Engineer: The target is an XdhC family protein from Anaerolineae, possibly a single domain of it: MQQIWERIAKLQATGQPAVLATIIATRGSTPRNVGTKMLVLSDGNIVGTLGGGCAEAEVWQAAMQVIKTKVPERLHLELIDDGTGLTTMICGGTMDVFVEPIAASVSRQSREASGDGG

The starting minibinder is: HRRRPKRLLEKLKEAMERLYIAFLNGDKDPGKAEKEVLELADRVMKMKDPRFSEVVRRFAEFVKTPEPPSEHSRAFFEFMELLRDLIEELQ

Predicted structure:
């Protein structure tokens, strides 16, 4: 958790495009709890995990789209056995994941002029 | 009792994360999380440290920022960065 905030700060400071995925709700048994985060970089690299498996892959695909659209998305993921065997799915578990772009920090650029209009 | 500014800021950081998650869920009234953040922010303000006054000021701006997406998230991330920097400085 603490390392991900350091990485977000670096991304905001450099202006590198990235997306943060956050588990915002769970129902039933899930591999990770609310508050778990996964950071997806513009090159597709990942920092953190949402528990692996198909849910993580779906979030990754959504993140790569959000990098382009800049529009946050909410995903509803059902953690059911998809036949891959890569993770142990818990029957009936679900999670909602919020996927949002990491905007560059404007406060590090002396944004005094940003108030000139609106 | 002895003041623990580092621990207080850590608690505020954690409470802020919970509040932000409530906002991401679309909660217009995040209830308990908002109350906890406000109580911690008040305790930070009472320390009368200029850096902690900046924390409270930034939090007030975050609360007034219209709901997500980009402006609210940016304000949250900048606030979390400020808290992390202050926590490390107090070490």
């Amino acid at each position: 958790m603490q390392q991900i905030w350091e990485r977000i700060a670096k991304l905001q400071a450099t202006g590198q495009p990235a997306v943060l995925a956050t588990i915002i709700a769970t129902r039933g048994s899930t591999p990770r709890n609310v508050g778990t985060k996964m950071l997806v970089l513009s090159d597709g690299n990942i920092v953190g995990t949402l528990g692996g498996g198909c849910a993580e892959a779906e979030v990754w695909q959504a993140a790569m789209q959000v990098i382009k659209t800049k529009v946050p998305e909410r995903l509803h993921l059902e953690l059911i056995d998809d036949g891959t065997g890569l993770t142990t799915m818990i029957c009936g578990g679900t999670m909602d994941v919020f996927v949002e772009p990491i905007a560059a920090s404007v406060s590090r650029q002396s944004r005094e002029a940003s108030g000139d209009g609106g | 009792h002895r003041r623990r500014p580092k621990r207080l800021l850590e608690k505020l950081k954690e409470a802020m994360e919970r509040l932000y998650i409530a906002f991401l869920n679309g909660d217009k009234d995040p209830g308990k999380a908002e109350k906890e953040v406000l109580e911690l922010a008040d305790r930070v303000m009472k320390m009368k440290d200029p850096r902690f006054s900046e924390v409270v000021r930034r939090f007030a701006e975050f609360v007034k920022t219209p709901e997500p997406p980009s402006e609210h998230s940016r304000a949250f991330f900048e606030f979390m960065e400020l808290l992390r920097d202050l926590i490390e400085e107090l070490q």

Analyst: All structures and outcomes here are computed predictions, not laboratory measurements.

Engineer: What do F77I and R84V, both in the binder's helix 4, do to the starting design?

Analyst: Predicted binding is weaker. The model cannot place either version reliably on the target, so contacts offer no explanation. The start remains the working design.

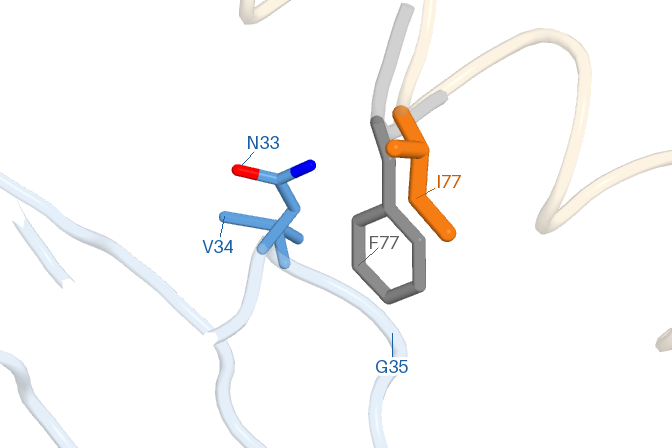
F77I near target Asn33, Val34 and Gly35, with the old binder overlaid on the new pose; in close-ups the old side chain is gray, the new one orange and the target blue. Only one of the repeated predictions is pictured each time, with dashes for its possible hydrogen bonds; only those that persist from model to model count as bonds in the text.

Engineer: What about E17D, in helix 1?

Analyst: Predicted binding is much stronger. The binder now settles into a defined position, with Asp17 forming a salt bridge to target Lys37. Aspartate keeps glutamate's charge but is a carbon shorter, so it may hold the carboxylate at a more suitable distance. This becomes the working design.

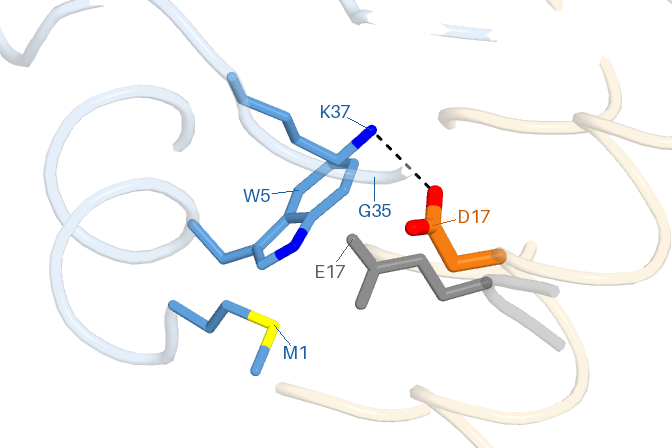
E17D with target Met1, Trp5, Gly35 and Lys37.

Engineer: And Y20K, one turn along that helix?

Analyst: It is expected to hurt badly. Binder Tyr20 lies against target Glu100 and hydrogen-bonds to it, and with lysine the docking becomes uncertain. A charge complementary to glutamate apparently cannot replace the rigid ring and its hydroxyl.

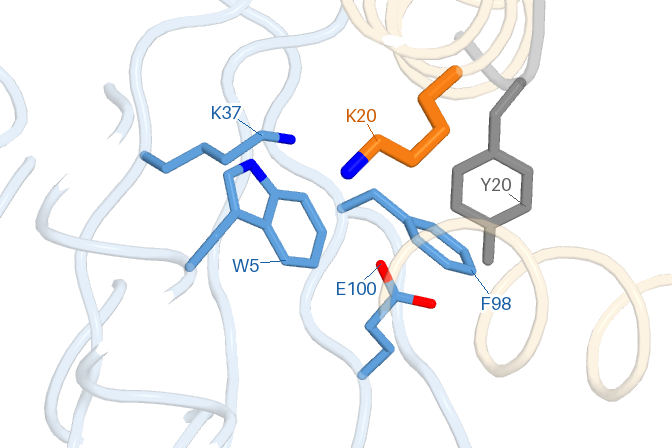
Y20K, overlaid on the earlier pose, with target Trp5, Lys37, Phe98 and Glu100.

Engineer: How do L24V and N25R fare together, at the end of helix 1?

Analyst: They are predicted to be neutral. Valine keeps leucine's hydrophobic contact with target Ile24 and Phe98, though a backbone hydrogen bond to target Arg74 goes. Arginine preserves asparagine's hydrogen bond to the target's Ile24 backbone while leaning on target Ala25 instead. The working design stands.

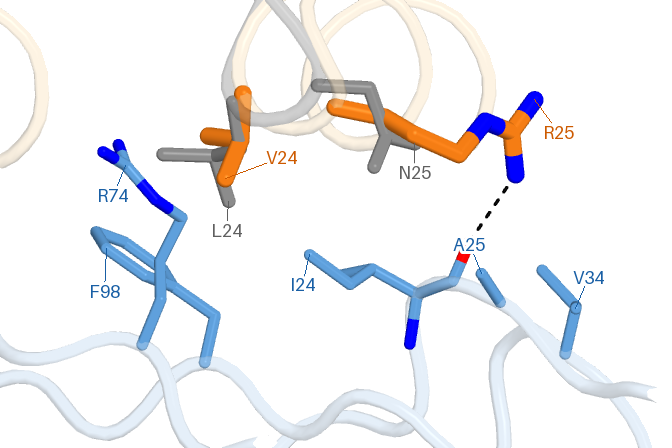
L24V and N25R with target Ile24, Ala25, Arg74 and Phe98.

Engineer: What happens with Y20F?

Analyst: The mutant is far less likely to bind, by the model, and has no reliable placement. Phenylalanine lacks only tyrosine's hydroxyl, which suggests that the hydrogen bond to target Glu100 matters and a ring alone is insufficient.

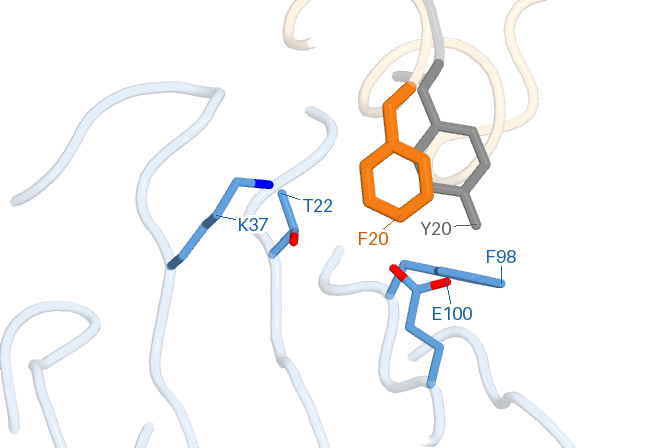
Y20F, overlaid on the earlier pose, with target Thr22, Lys37, Phe98 and Glu100.

Engineer: And L24A with E61N, the latter in helix 3?

Analyst: That is a much poorer predicted binder, with no settled docking. Alanine may be too small to cover target Ile24 and Phe98 as leucine and valine do. Binder Glu61 has no consistent contact with the target, but its mutation could still contribute.

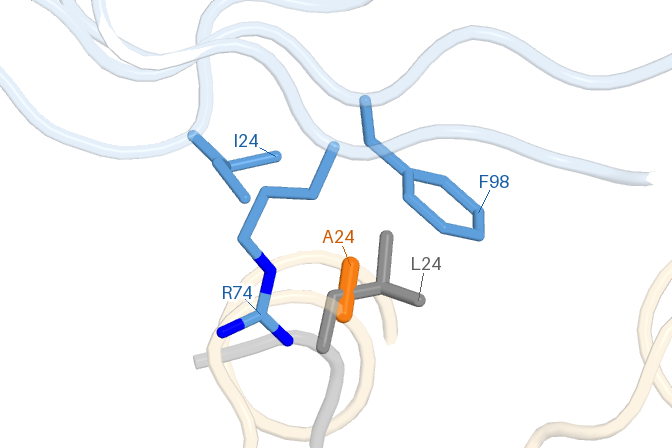
L24A with target Ile24, Arg74 and Phe98.

Engineer: What about D17Q in helix 1 plus S73Y in helix 4?

Analyst: Predicted binding is far weaker, and the pose becomes uncertain. Glutamine lacks the charge for the salt bridge to target Lys37, while a bulky tyrosine replaces the small serine that hydrogen-bonds to target Glu100. Either could be responsible.

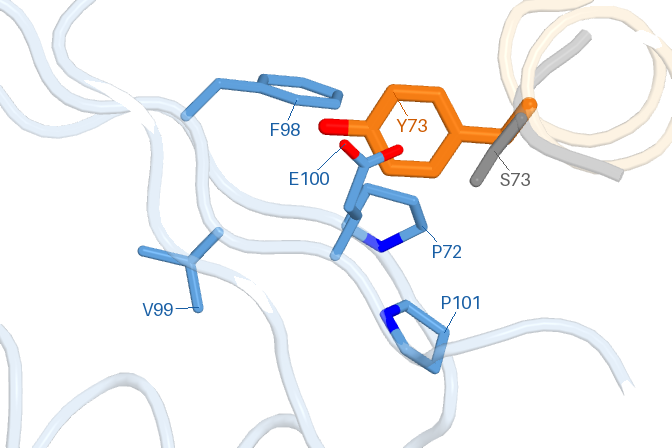
S73Y, overlaid on the earlier pose, with target Phe98, Val99, Glu100 and Pro101.

Engineer: How about F76Y and E81V, both in helix 4?

Analyst: The pair is expected to help. Tyr76 keeps phenylalanine's contact with target Trp5 and adds a hydrogen bond to target Lys37. Val81 trades glutamate's hydrogen bond with target Ser105 for nonpolar contact with target Trp5 and Ala9. Binder Arg84 also shifts from target Ala9 to Trp5 and forms a salt bridge with target Glu6. Neither mutation can take sole credit, and both enter the working design.

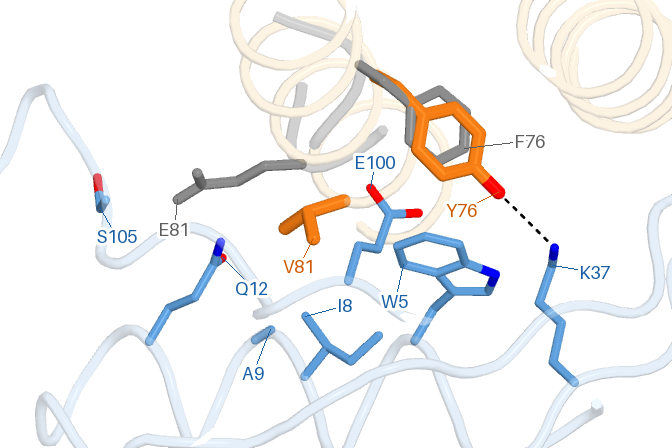
F76Y and E81V with target Trp5, Ala9, Lys37 and Ser105.

Engineer: What do L24Y in helix 1 and R74T in helix 4 do?

Analyst: They are predicted to be strongly deleterious, leaving the binder without a dependable position. Binder Arg74 only grazes target Ala103 and Val106, so the likelier cause is tyrosine crowding leucine's place beside target Phe98, though the effects aren't separated.

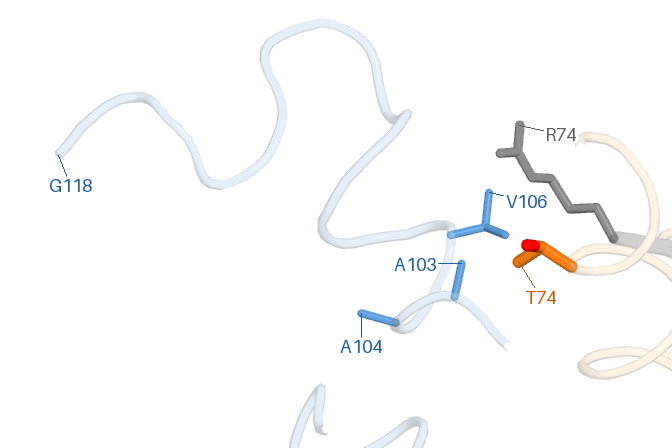
R74T with target Ala103, Ala104 and Val106.

Engineer: And K13L with N25A, both in helix 1?

Analyst: Predicted binding is weaker. Leucine touches target Trp5 as lysine does. Alanine still meets target Ile24 but cannot make asparagine's hydrogen bond to its backbone, and binder Tyr76 loses its bond to target Lys37. Those polar losses may explain the decline.

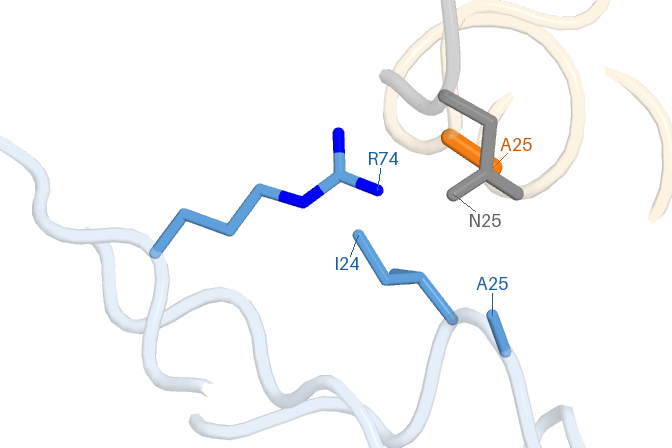
N25A with target Ile24, Ala25 and Arg74.

Engineer: What if K13L is paired with N25W?

Analyst: This mutant is much less likely to bind, by the model. Tryptophan spreads across target Ile24, Ala25, Arg74 and Asp96 but lacks the backbone hydrogen bond. Binder Leu13 drifts off the target, and the Tyr76 bond to target Lys37 and Arg84 bridge to target Glu6 disappear. The large ring may push the binder out of register.

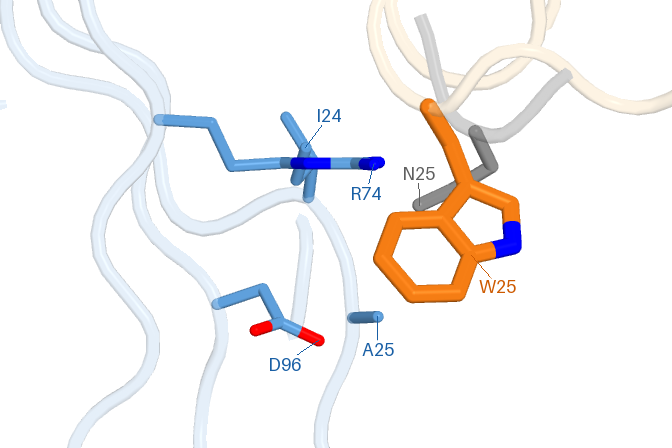
N25W with target Ile24, Ala25, Arg74 and Asp96.

Engineer: What does R74Y do in the binder's helix 4?

Analyst: Predicted binding is essentially unchanged. Tyrosine rests on target Val106, which arginine only brushes, and binder Asn25 gains a hydrogen bond to the target's Arg74. The mutated position seems peripheral, and the working design keeps arginine.

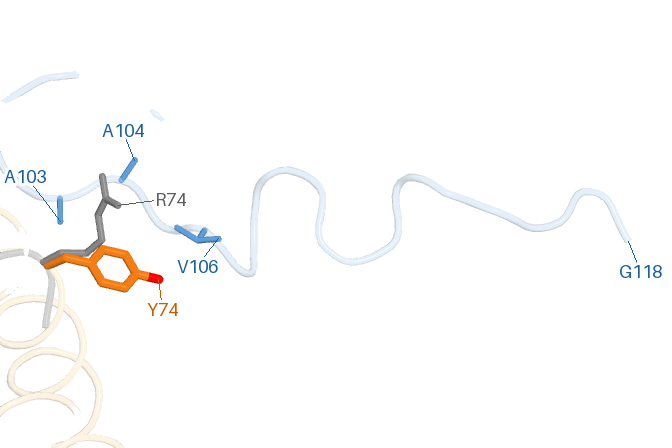
R74Y with target Ala103, Ala104 and Val106.

Engineer: And Y76M with E78S, in the same helix?

Analyst: They are expected to hurt considerably, and the docking is no longer reliable. Methionine has neither tyrosine's ring against target Trp5 nor its hydroxyl for target Lys37. That is the more plausible cause, since binder Glu78 only skims target Val106, but it isn't isolated.

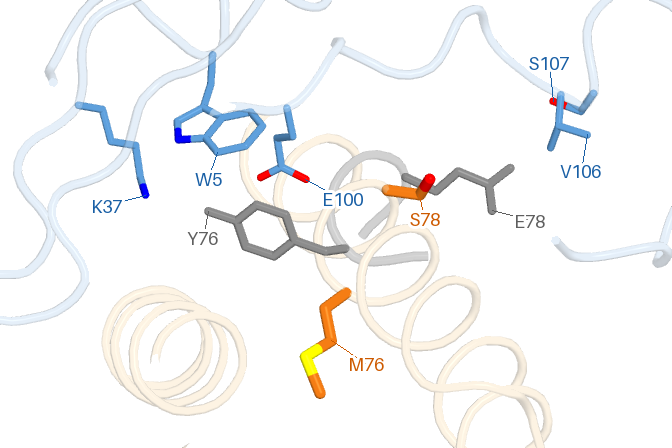
Y76M and E78S, overlaid on the earlier pose, with target Trp5, Lys37 and Val106.

Engineer: What about R84V alone, on the working design?

Analyst: It is predicted to be neutral and isn't kept. Valine still touches target Trp5 and Glu6, although the salt bridge goes and binder Lys13 leaves target Trp5. The bridge appears dispensable.

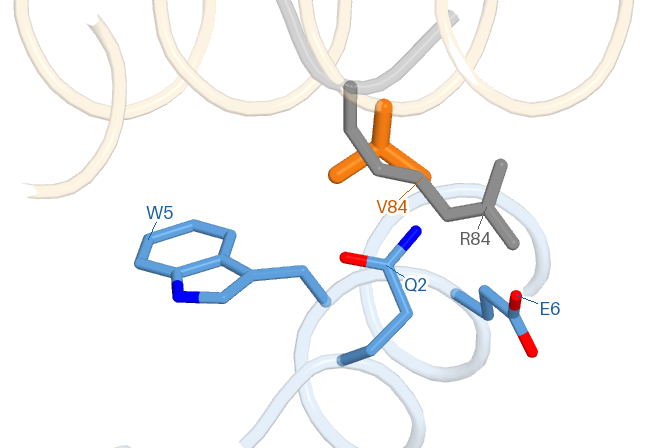
R84V with target Gln2, Trp5 and Glu6.

Engineer: How do K13R in helix 1 and E71K in helix 4 fare?

Analyst: Predicted binding stays about level. Arg13 exchanges lysine's contact with target Trp5 for a hydrogen bond to target Gln2. Binder position 71 stays clear of the target with either charge. Neither mutation is carried forward.

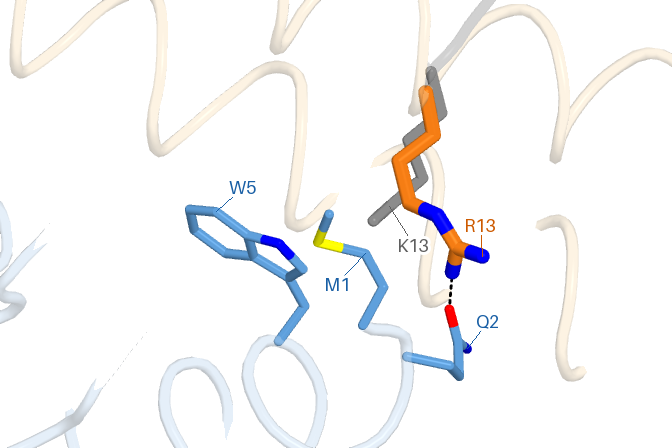
K13R with target Met1, Gln2 and Trp5.

Engineer: And F77I by itself?

Analyst: It is expected to make little difference. Binder Phe77 lies among target Trp5, Ile8, Leu20, Glu100, Ile102 and Ala103, while isoleucine reaches only target Ile102. The contacts don't explain why that costs so little. Phenylalanine stays.

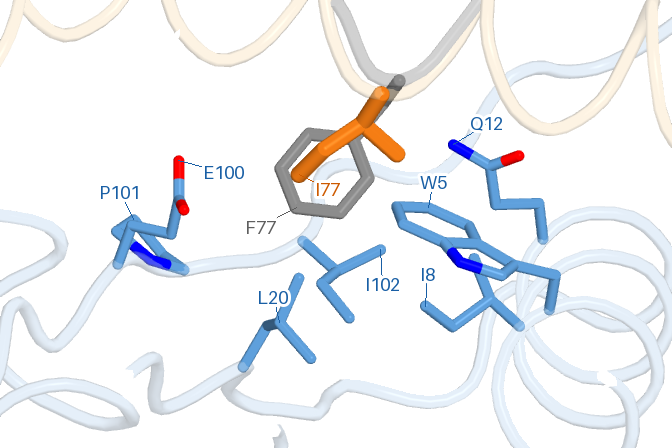
F77I with target Trp5, Ile8, Leu20, Glu100 and Ile102.

Engineer: What about Y20L in helix 1 with R84Q in helix 4?

Analyst: The result is a far poorer predicted binder. Binder Leu20 no longer engages target Glu100, binder Ser73 loses its bond there too, and binder Tyr76 leaves target Trp5 and Lys37. Gln84 keeps contact with target Trp5 but not the salt bridge. Since R84V is tolerated and the other Tyr20 replacements are not, Y20L is the likelier cause.

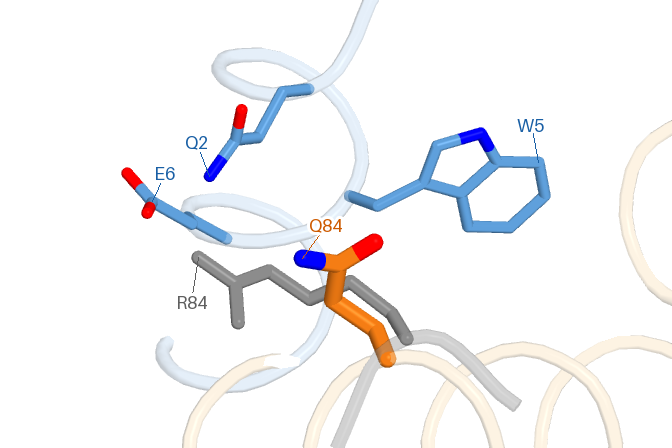
R84Q with target Gln2, Trp5 and Glu6.

Engineer: What does V81Y do, in helix 4?

Analyst: Predicted binding is much the same. Tyrosine extends beyond target Trp5 to Ile8, Gln12 and Ser105, hydrogen-bonding to target Gln12 and the Ala103 backbone. Meanwhile binder Phe77 leaves target Ile8 and binder Arg84 leaves target Glu6, so gains and losses may cancel. Valine stays.

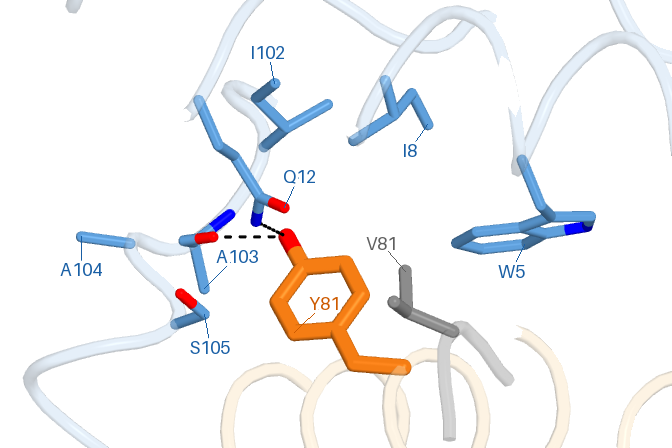
V81Y with target Trp5, Ile8, Gln12, Ala103 and Ser105.

Engineer: And K13L in helix 1 with M80Q in helix 4?

Analyst: Together they are predicted to be beneficial. Leu13 gives up lysine's contact with target Trp5, while Gln80 lies against that ring as methionine does. Binder Arg84 swaps its bridge to target Glu6 for a hydrogen bond to target Gln2, and binder Glu88 approaches the like-charged Glu6. These shifts don't clearly explain the gain, and neither mutation is isolated. Both join the working design. K13L's earlier pairings may therefore suffer mainly from replacing Asn25.

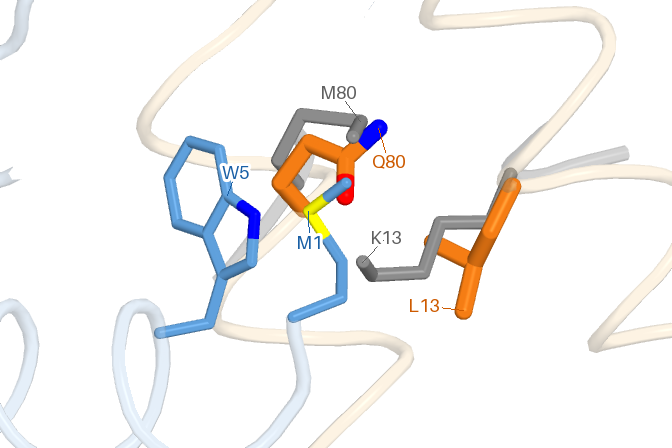
K13L and M80Q with target Met1 and Trp5.

Engineer: Where does that leave the design?

Analyst: This mutant is the best overall, a much better predicted binder than the start, with a confidently modelled interface. It carries K13L, E17D, F76Y, M80Q and E81V: HRRRPKRLLEKLLEAMDRLYIAFLNGDKDPGKAEKEVLELADRVMKMKDPRFSEVVRRFAEFVKTPEPPSEHSRAYFEFQVLLRDLIEELQ

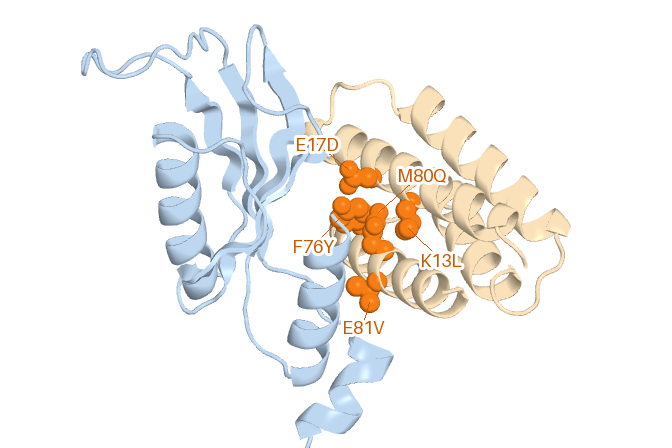
The final complex, with the target pale blue, the binder pale orange and side chains that differ from the start as orange spheres.

Engineer: What does this target want from a binder?

Analyst: On helix 1, the predictions favor a short acid at position 17 for target Lys37 and a tyrosine, hydroxyl included, at 20 for target Glu100. Binder Ile21 contacts target Thr22, Ile24 and Val34. Position 24 suits a medium aliphatic side chain against target Ile24 and Phe98, and 25 a side chain that hydrogen-bonds to the target's Ile24 backbone.

On helix 4, they favor surrounding target Trp5: tyrosine at 76, also reaching target Lys37, hydrophobic side chains at 77 and 81, and glutamine at 80 alongside Leu13 on helix 1. Binder positions 74, 77, 81 and 84 tolerate some variation, and extra contacts alone don't ensure stronger predicted binding.

The predictions argue most clearly against replacing Tyr20 or returning to glutamate at 17. From paired mutations, and so less certainly, they also disfavor removing the charge at 17, alanine or large rings at 24 and 25, bulk at 73 and losing the ring at 76.